User: Which surface of the target does this minibinder cover? The target is a phage virion morphogenesis protein from Sphaerotilaceae.

Target: MSARSIQIIDEGFADGLQRLLARGGNLGTLTFLIGQGIEERIDKRFATSTGPDGQRWKANSDLTLAREAVRLAVSGANKKKDGSLNKRGAKLLAGKKPLIGETGRLRDQIVALADATGVTVTDGGTEYAAMHQFGGTRAQFPNLWGDIPARPFMPITASGDLYPAEAGEVMADLNDYFRDLG

Starting binder: LSVEPNFPIPEGNPFIDSDGNLWVDGKYKYTKEEMDELGKEFKKEVAKELKKVEKEDKKKNKDLSEDELVMQAVARVMAEKDGVPTGVSFTIKL

Computed backbone of the complex, before any changes:
């Protein structure tokens, strides 16, 4: 799998980099500041259950509801002869809701690691991070028996680009940094 | 600046028609019946994996939500069967 890059070229960047190098410095402070901003915005997305585009995350996936229906149907009191839920089982399923605030485990493991060449933002090894970010539909993955909605927290699109709002924030950090070198 | 994602982006423009058939990039791929058949083995594998994930979660005195347990089980099976990465990360290079 080849990496995809978004090139943001600004004539002021080359000038700022030259001024920085002339002082014997490197880009490490800038990449660190960019990374901190990204982490802070990711934390906010989990706290508000919103994506990088401002849209709110869906509460439960169809796949999770289908699983809960199967769990309820294990009891004969909740199922019809054909194995599907009866009225009692359907009422119990309708009452299943996640607790307010999804677990913070994925949130707590997000890390931005900056050095003089750039910043890498990673999920810290969380095994469901990609599914949380992008979801999965039966059209994309014919094996699925239900859909998992995308709940994006990373500021990258499915096509591998930065979301426009995040790109704006990164460029603002870059411009402010080089202006303050001034 | 460049952004380097390390998660494979699904190819094509998949579409399920009103009869339940799958099309990818305007080309027919699977009938509804073929898709249902593909799901039978996947469901068995996910059910097995979900039991493991739930047991691991209990051992760690942790509290993954029902959605997270399902996502983790599905992600593991997809990684094993289809090589789908479970993680997401990206790099911004100056």
């Amino acid at each position: 799998m080849s990496a995809r890059s978004i090139q943001i070229i600004d004539e002021g960047f080359a000038d700022g980099l030259q001024r920085l190098l002339a002082r014997g410095g490197n880009l490490g402070t800038l990449t660190f500041l960019i990374g901190q901003g990204i982490e802070e915005r990711i934390d906010k997305r989990f706290a508000t259950s919103t994506g990088p585009d401002g849209q709110r995350w869906k509460a439960n996936s169809d796949l999770t509801l289908a699983r809960e229906a199967v769990r309820l149907a294990v009891s004969g009191a909740n199922k019809k002869k054909d194995g599907s839920l009866n009225k009692r089982g359907a009422k119990l399923l309708a009452g299943k809701k996640p607790l307010i605030g999804e677990t913070g485990r994925l949130r707590d493991q997000i890390v931005a690691l900056a050095d003089a060449t750039g910043v890498t933002v990673t999920d810290g090894g969380t095994e469901y991070a990609a599914m949380h970010q992008f979801g999965g539909t039966r059209a994309q993955f014919p094996n699925l028996w239900g859909d998992i909605p995308a709940r994006p927290f990373m500021p990258i699109t499915a096509s591998g680009d930065l979301y426009p709002a995040e790109a704006g924030e990164v460029m603002a950090d870059l411009n402010d940094y080089f202006r303050d070198l001034g | 600046l460049s952004v380097e994602p390390n998660f494979p982006i699904p190819e094509g423009n998949p579409f399920i028609d009103s009869d339940g058939n799958l099309w990818v990039d305007g080309k027919y791929k699977y009938t509804k019946e073929e898709m249902d058949e593909l799901g039978k083995e996947f469901k068995k594998e996910v059910a097995k994996e979900l039991k493991k994930v739930e047991k691991e979660d209990k051992k760690k005195n942790k509290d993954l939500s029902e959605d997270e347990l399902v996502m983790q089980a599905v992600a593991r099976v997809m990684a094993e069967k289809d090589g789908v990465p479970t993680g997401v990360s990206f790099t911004i290079k100056l």

Reply: It covers a strand edge, the hydrophobic side chains beside it, and neighboring helices and loops. All structures and effects described here come from a structure prediction model, and real binding may differ. Each design is compared with the parent sequence, the best one so far.

User: Tighter or looser binding after changing binder Pro8 to Met and Phe90 to Val?

Reply: Neither, by the prediction. Met8 only grazes target Met1, where proline rested. In the binder's last strand, Val90 loses much of the ring's hydrophobic contact but keeps the backbone hydrogen bond to target Val121, which may explain the tolerance.

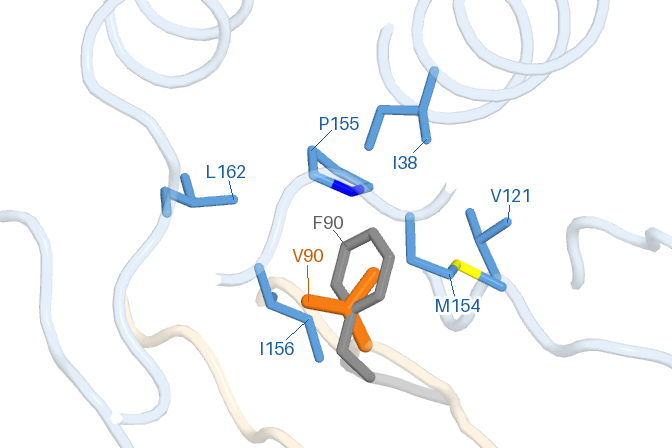
Phe90 to Val near target Ile38, Val121 and Ile156, with the old side chain gray, the new orange and target residues blue. Throughout, dashed lines are the polar contacts of just the one model drawn; the discussion ignores those that don't recur across predictions.

User: Does the binder do better with Lys43 to Met and Met71 to Tyr?

Reply: Yes, predicted binding improves. In the first helix, Met43 keeps contact with target Trp145 and adds Ala66. In the second, Tyr71 stays against target Tyr128, Met131 and His132, reaches Leu63 and Thr103, and hydrogen-bonds to Asn60. A ring with a hydroxyl plausibly suits this partly polar site, though either change could be responsible. Both enter the parent sequence.

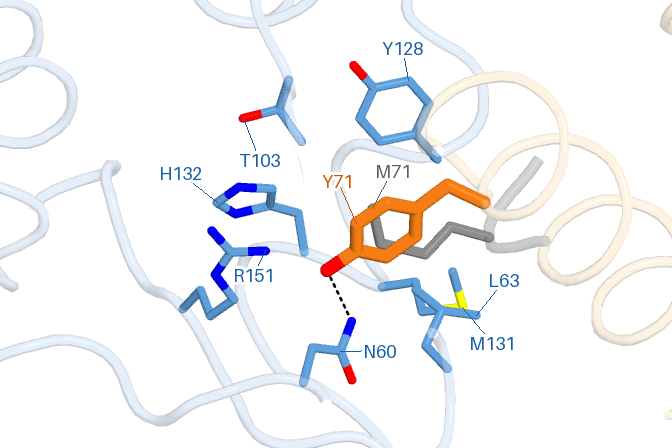
Met71 to Tyr among target Asn60, Leu63, Tyr128 and Met131.

User: Are Phe7 to Tyr and Val70 to Phe worth making in the binder?

Reply: Probably, as a gain is predicted. Loop residue Tyr7 still meets target Phe134, now lies against Ala130 and Phe141, and hydrogen-bonds to the Gly135 backbone. Phe70 extends valine's contact with target Arg67 to Leu63, Ala66 and Val70, so fuller coverage of that helix may help. Both carry forward.

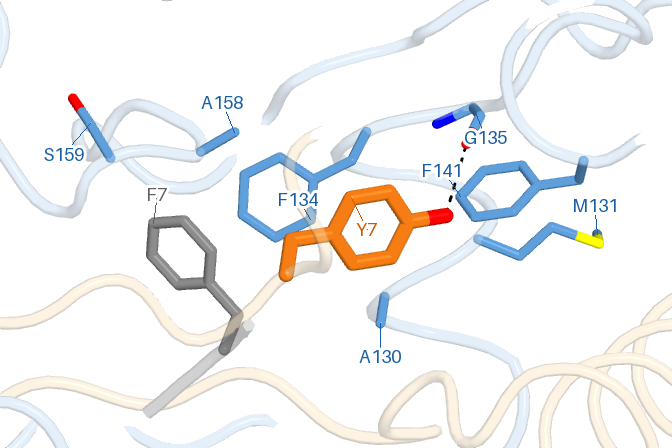
Phe7 to Tyr beside target Phe134, Gly135 and Phe141.

User: How would binding shift if the binder took on Pro5 to Glu and Tyr7 to Phe?

Reply: No shift is expected. Glu5 leaves target Ser159 for hydrogen bonds to the Met1 and Ala3 backbones. Phe7 keeps the ring contacts but loses the bond to target Gly135, so that bond seems dispensable unless Glu5 compensates.

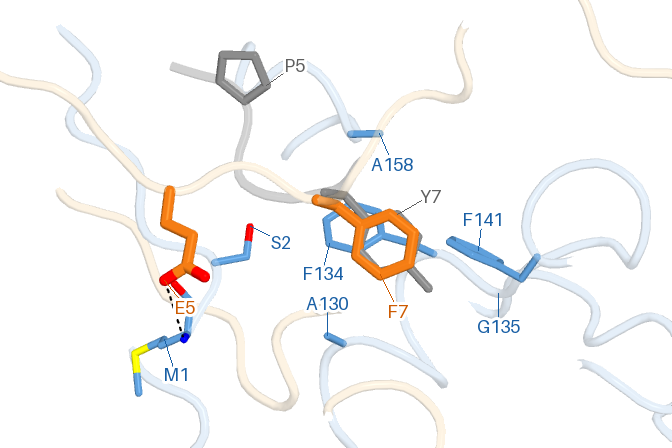
Tyr7 to Phe and Pro5 to Glu near target Met1, Phe134 and Gly135.

User: Tighter or looser with binder Ile16 to Met and Gln72 to Trp?

Reply: Neither, in the model. Met16 keeps target Ala139 but loses Arg138. Trp72 spreads from target Glu127 onto Thr126 and Tyr128 and hydrogen-bonds to Glu127. The changes may cancel, or each may matter little.

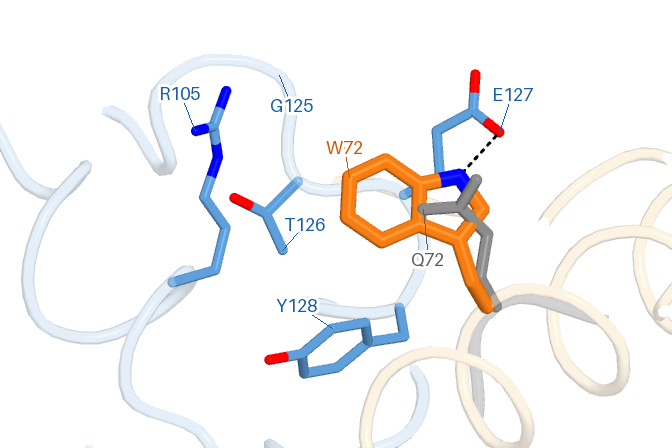
Gln72 to Trp beside target Thr126, Glu127 and Tyr128.

User: Does the binder hold on better with Pro10 to Tyr and Thr86 to Met?

Reply: No, predicted binding is about the same. Tyr10 gives up target Gln140 and finds no steady partner. Met86, like threonine, touches target Glu127 and bonds to Ala129 and Ala130 through its backbone, so the longer side chain apparently adds little.

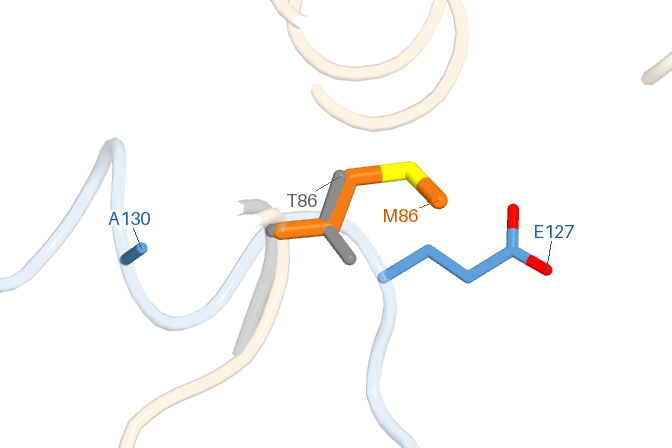
Thr86 to Met beside target Glu127 and Ala130.

User: What about Gly87 to Glu in that binder loop? Worth it?

Reply: Not for binding, where no change is expected. Glycine made little contact, while glutamate rests on target Asp123 and Gly125. Repulsion from the negative Asp123 may offset the added contact.

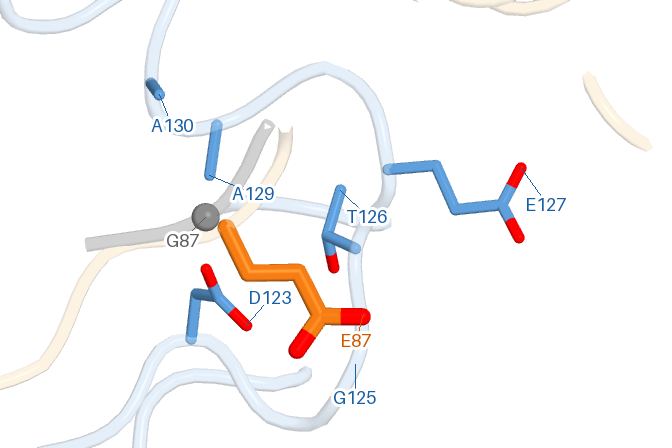
Gly87 to Glu near target Asp123 and Gly125.

User: How would binding respond to binder Phe15 to Tyr?

Reply: It is predicted to hold steady. Either ring at this strand position only brushes target Ala139, presumably leaving the hydroxyl little to do.

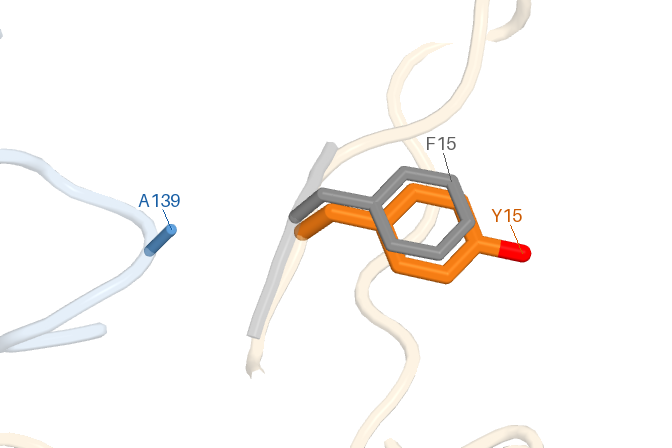
Phe15 to Tyr near target Ala139.

User: Tighter or looser after binder Val3 to Ala?

Reply: Neither, as modelled. Both side chains sit against target Gly160, suggesting this loop contact does not need valine's bulk.

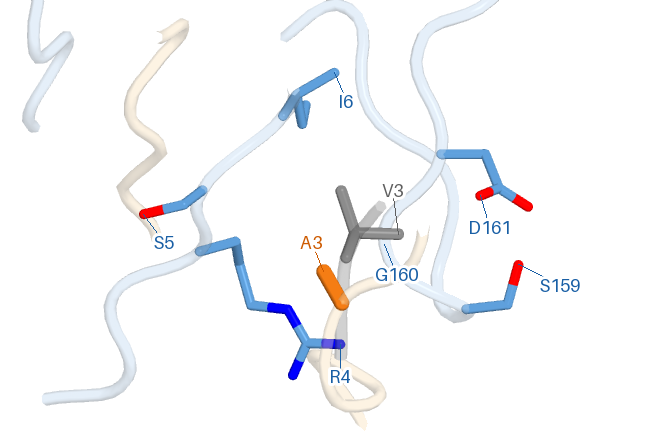
Val3 to Ala near target Arg4 and Gly160.

User: Does the binder bind better with Lys81 to Leu?

Reply: No, it is computed to bind about equally. Leucine meets target Asn143 as lysine did, so charge seems unimportant at this helix position.

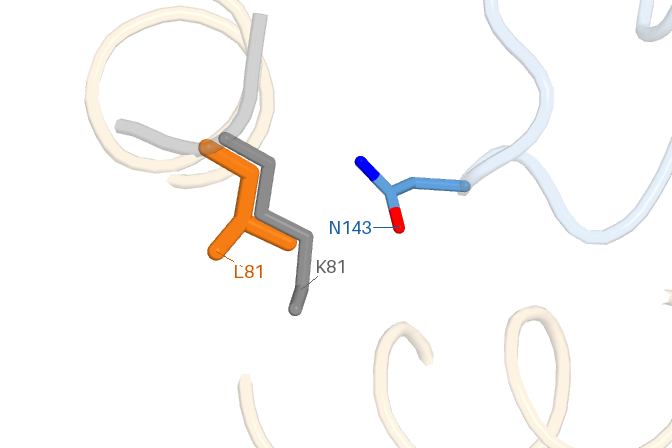
Lys81 to Leu beside target Asn143.

User: Would binder Val3 to Tyr and Val88 to Leu be worthwhile?

Reply: Not for binding, which is predicted to stay level. Tyr3 adds target Ile156 and a hydrogen bond to the Ala158 backbone. In the last strand, Leu88 keeps target Phe134 and Met154 but trades Ala129 and Phe153 for Gln133. Why the additions bring no gain is unclear.

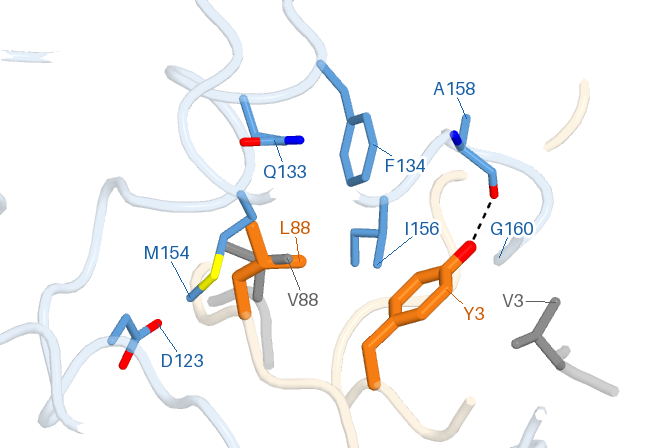
Val88 to Leu and Val3 to Tyr near target Phe134, Met154, Ile156 and Ala158.

User: How would binding shift with binder Ser65 to Asp and Gly87 to Glu?

Reply: It is expected to stay put. Asp65 loses serine's hydrogen bond to the target Glu102 backbone, and Glu87 sits near the like charges of target Asp123 and Glu127. Both look unfavorable, so these contacts do not explain the result.

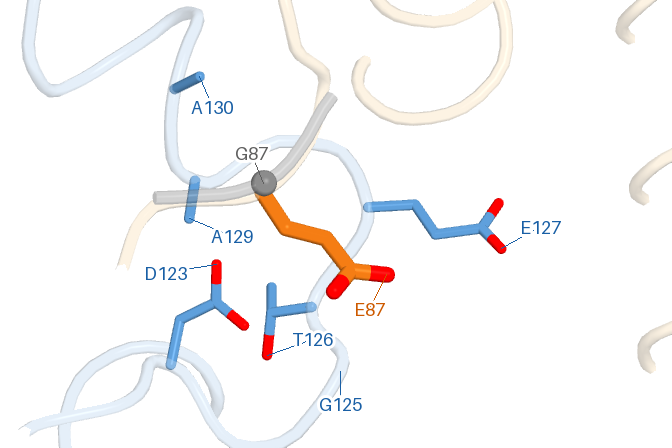
Gly87 to Glu near target Asp123 and Glu127.

User: Tighter or looser after binder Pro5 to Gln and Met43 to Tyr?

Reply: Looser, the model predicts. Gln5 moves from target Ser159 to Ile156 and Gly160 and bonds to the Ala158 backbone. Tyr43 leaves target Trp145 for Ala69 and Val70. Losing the tryptophan contact or proline's rigidity could be the cost, but neither is tested alone.

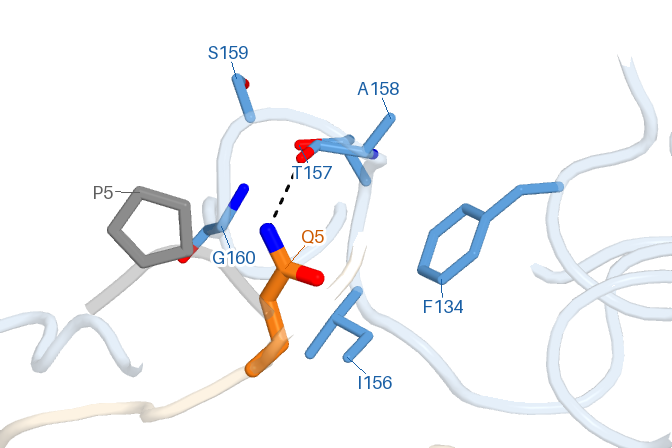
Pro5 to Gln near target Ile156, Ala158 and Gly160, with the old binder laid onto the new pose.

User: Does the binder fare better with Asn6 to Leu?

Reply: Yes, stronger binding is predicted. Asparagine only skimmed target Ser2 and Arg4. Leucine nestles against Ser2, Ala3, Arg4, Ile156 and Gly160, while its backbone bonds to Ser2 and Ala158. A nonpolar side chain probably anchors this loop between the target's N-terminus and its Ile156 loop. This single change earns the credit and joins the parent sequence.

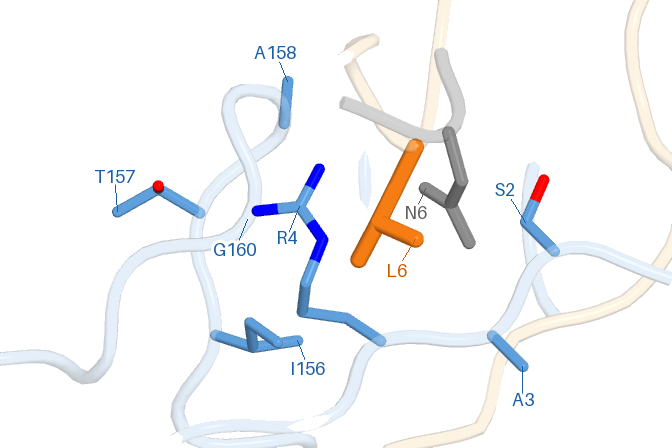
Asn6 to Leu among target Ser2, Arg4, Ile156 and Gly160.

User: Is it worth changing binder Ile16 to Asp and Glu66 to Tyr?

Reply: Probably not, as binding is predicted to fall sharply. Asp16 loses isoleucine's hold on target Arg138 and Ala139, while Tyr66 settles against target Arg67, which glutamate hardly reached. Binder Leu6 also slips off target Ser2 and Ala3. Since methionine was tolerated at binder position 16, a short, charged side chain there may be the problem, though Tyr66 cannot be cleared.

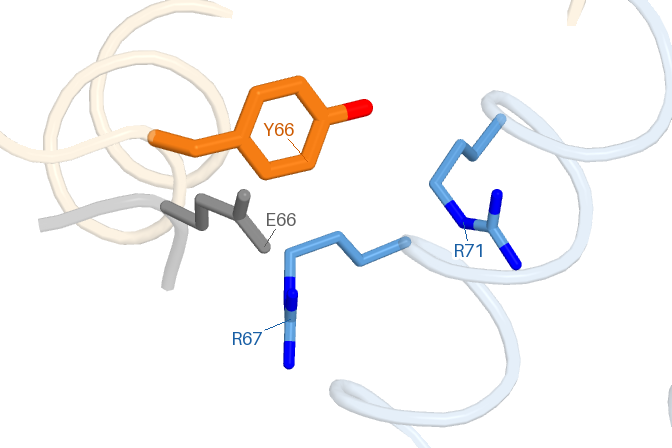
Glu66 to Tyr beside target Arg67 and Arg71.

User: How would binding move with binder Val88 to Leu alone?

Reply: No real movement is predicted. Leucine keeps the backbone bonds to target Asp123 and contact with Phe134 and Met154, swapping Ala129 for Gln133. The site seems to accept either aliphatic side chain.

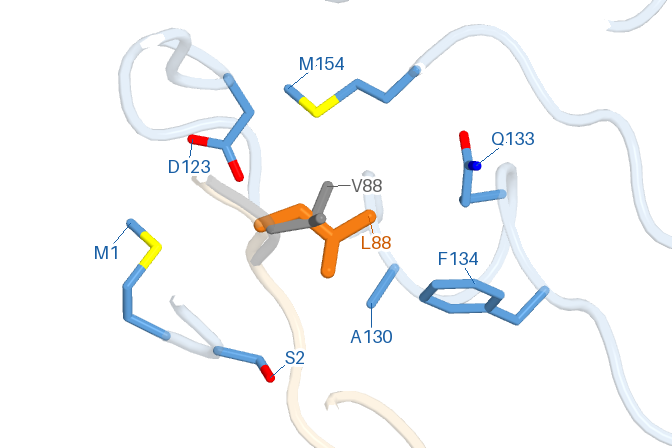
Val88 to Leu among target Asp123, Gln133, Phe134 and Met154.

User: Tighter or looser after binder Val88 to Thr?

Reply: Looser, by the prediction. Threonine adds a side-chain hydrogen bond to target Asp123 but loses Phe134 and the backbone pairing with Asp123. It is about valine's size, and leucine was tolerated, so polarity is the likely cause.

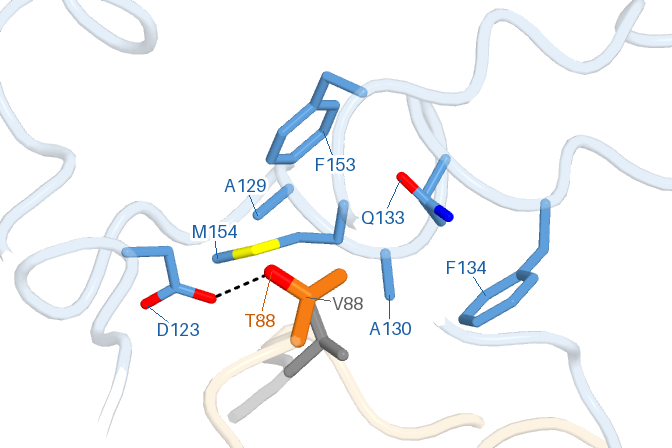
Val88 to Thr among target Asp123, Phe134 and Met154.

User: Which design comes out best, and what does this target want?

Reply: The best carries Asn6 to Leu, Phe7 to Tyr, Lys43 to Met, Val70 to Phe and Met71 to Tyr. It is predicted to bind far better than the start, with a confidently modelled interface.

Final binder: LSVEPLYPIPEGNPFIDSDGNLWVDGKYKYTKEEMDELGKEFMKEVAKELKKVEKEDKKKNKDLSEDELFYQAVARVMAEKDGVPTGVSFTIKL

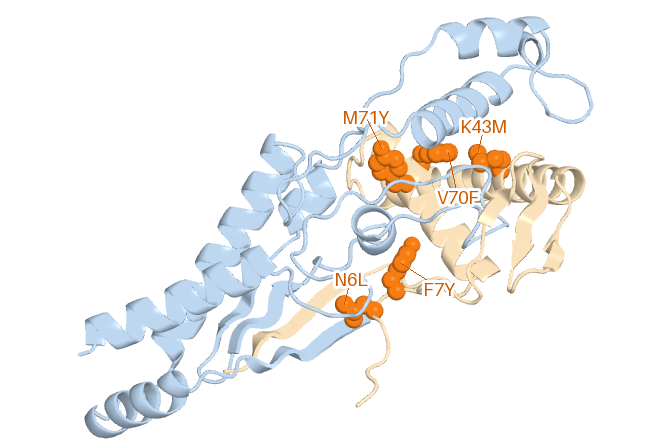
The final complex, with the target pale blue, the binder pale orange and side chains that differ from the start as orange spheres.

The predictions favor a binder strand paired with target Val119 to Asp123, with an aliphatic residue at 88 facing target Phe134 and Met154, and Leu94 just beyond it against target Phe13 and Leu30. In the binder's opening loop, they favor leucine at 6, the only gain isolated to one change, beside an aromatic ring at 7.

On the binder's helices, they favor rings at 70 and 71 covering target Leu63 and Tyr128, and methionine at 43 against target Trp145, though each arrived with a partner change. They argue against a polar residue at 88 and, less separably, against Asp16 with Tyr66 or Gln5 with Tyr43. Extra bulk or another hydrogen bond is no guarantee of better predicted binding, especially when a hydrophobic contact is given up for it.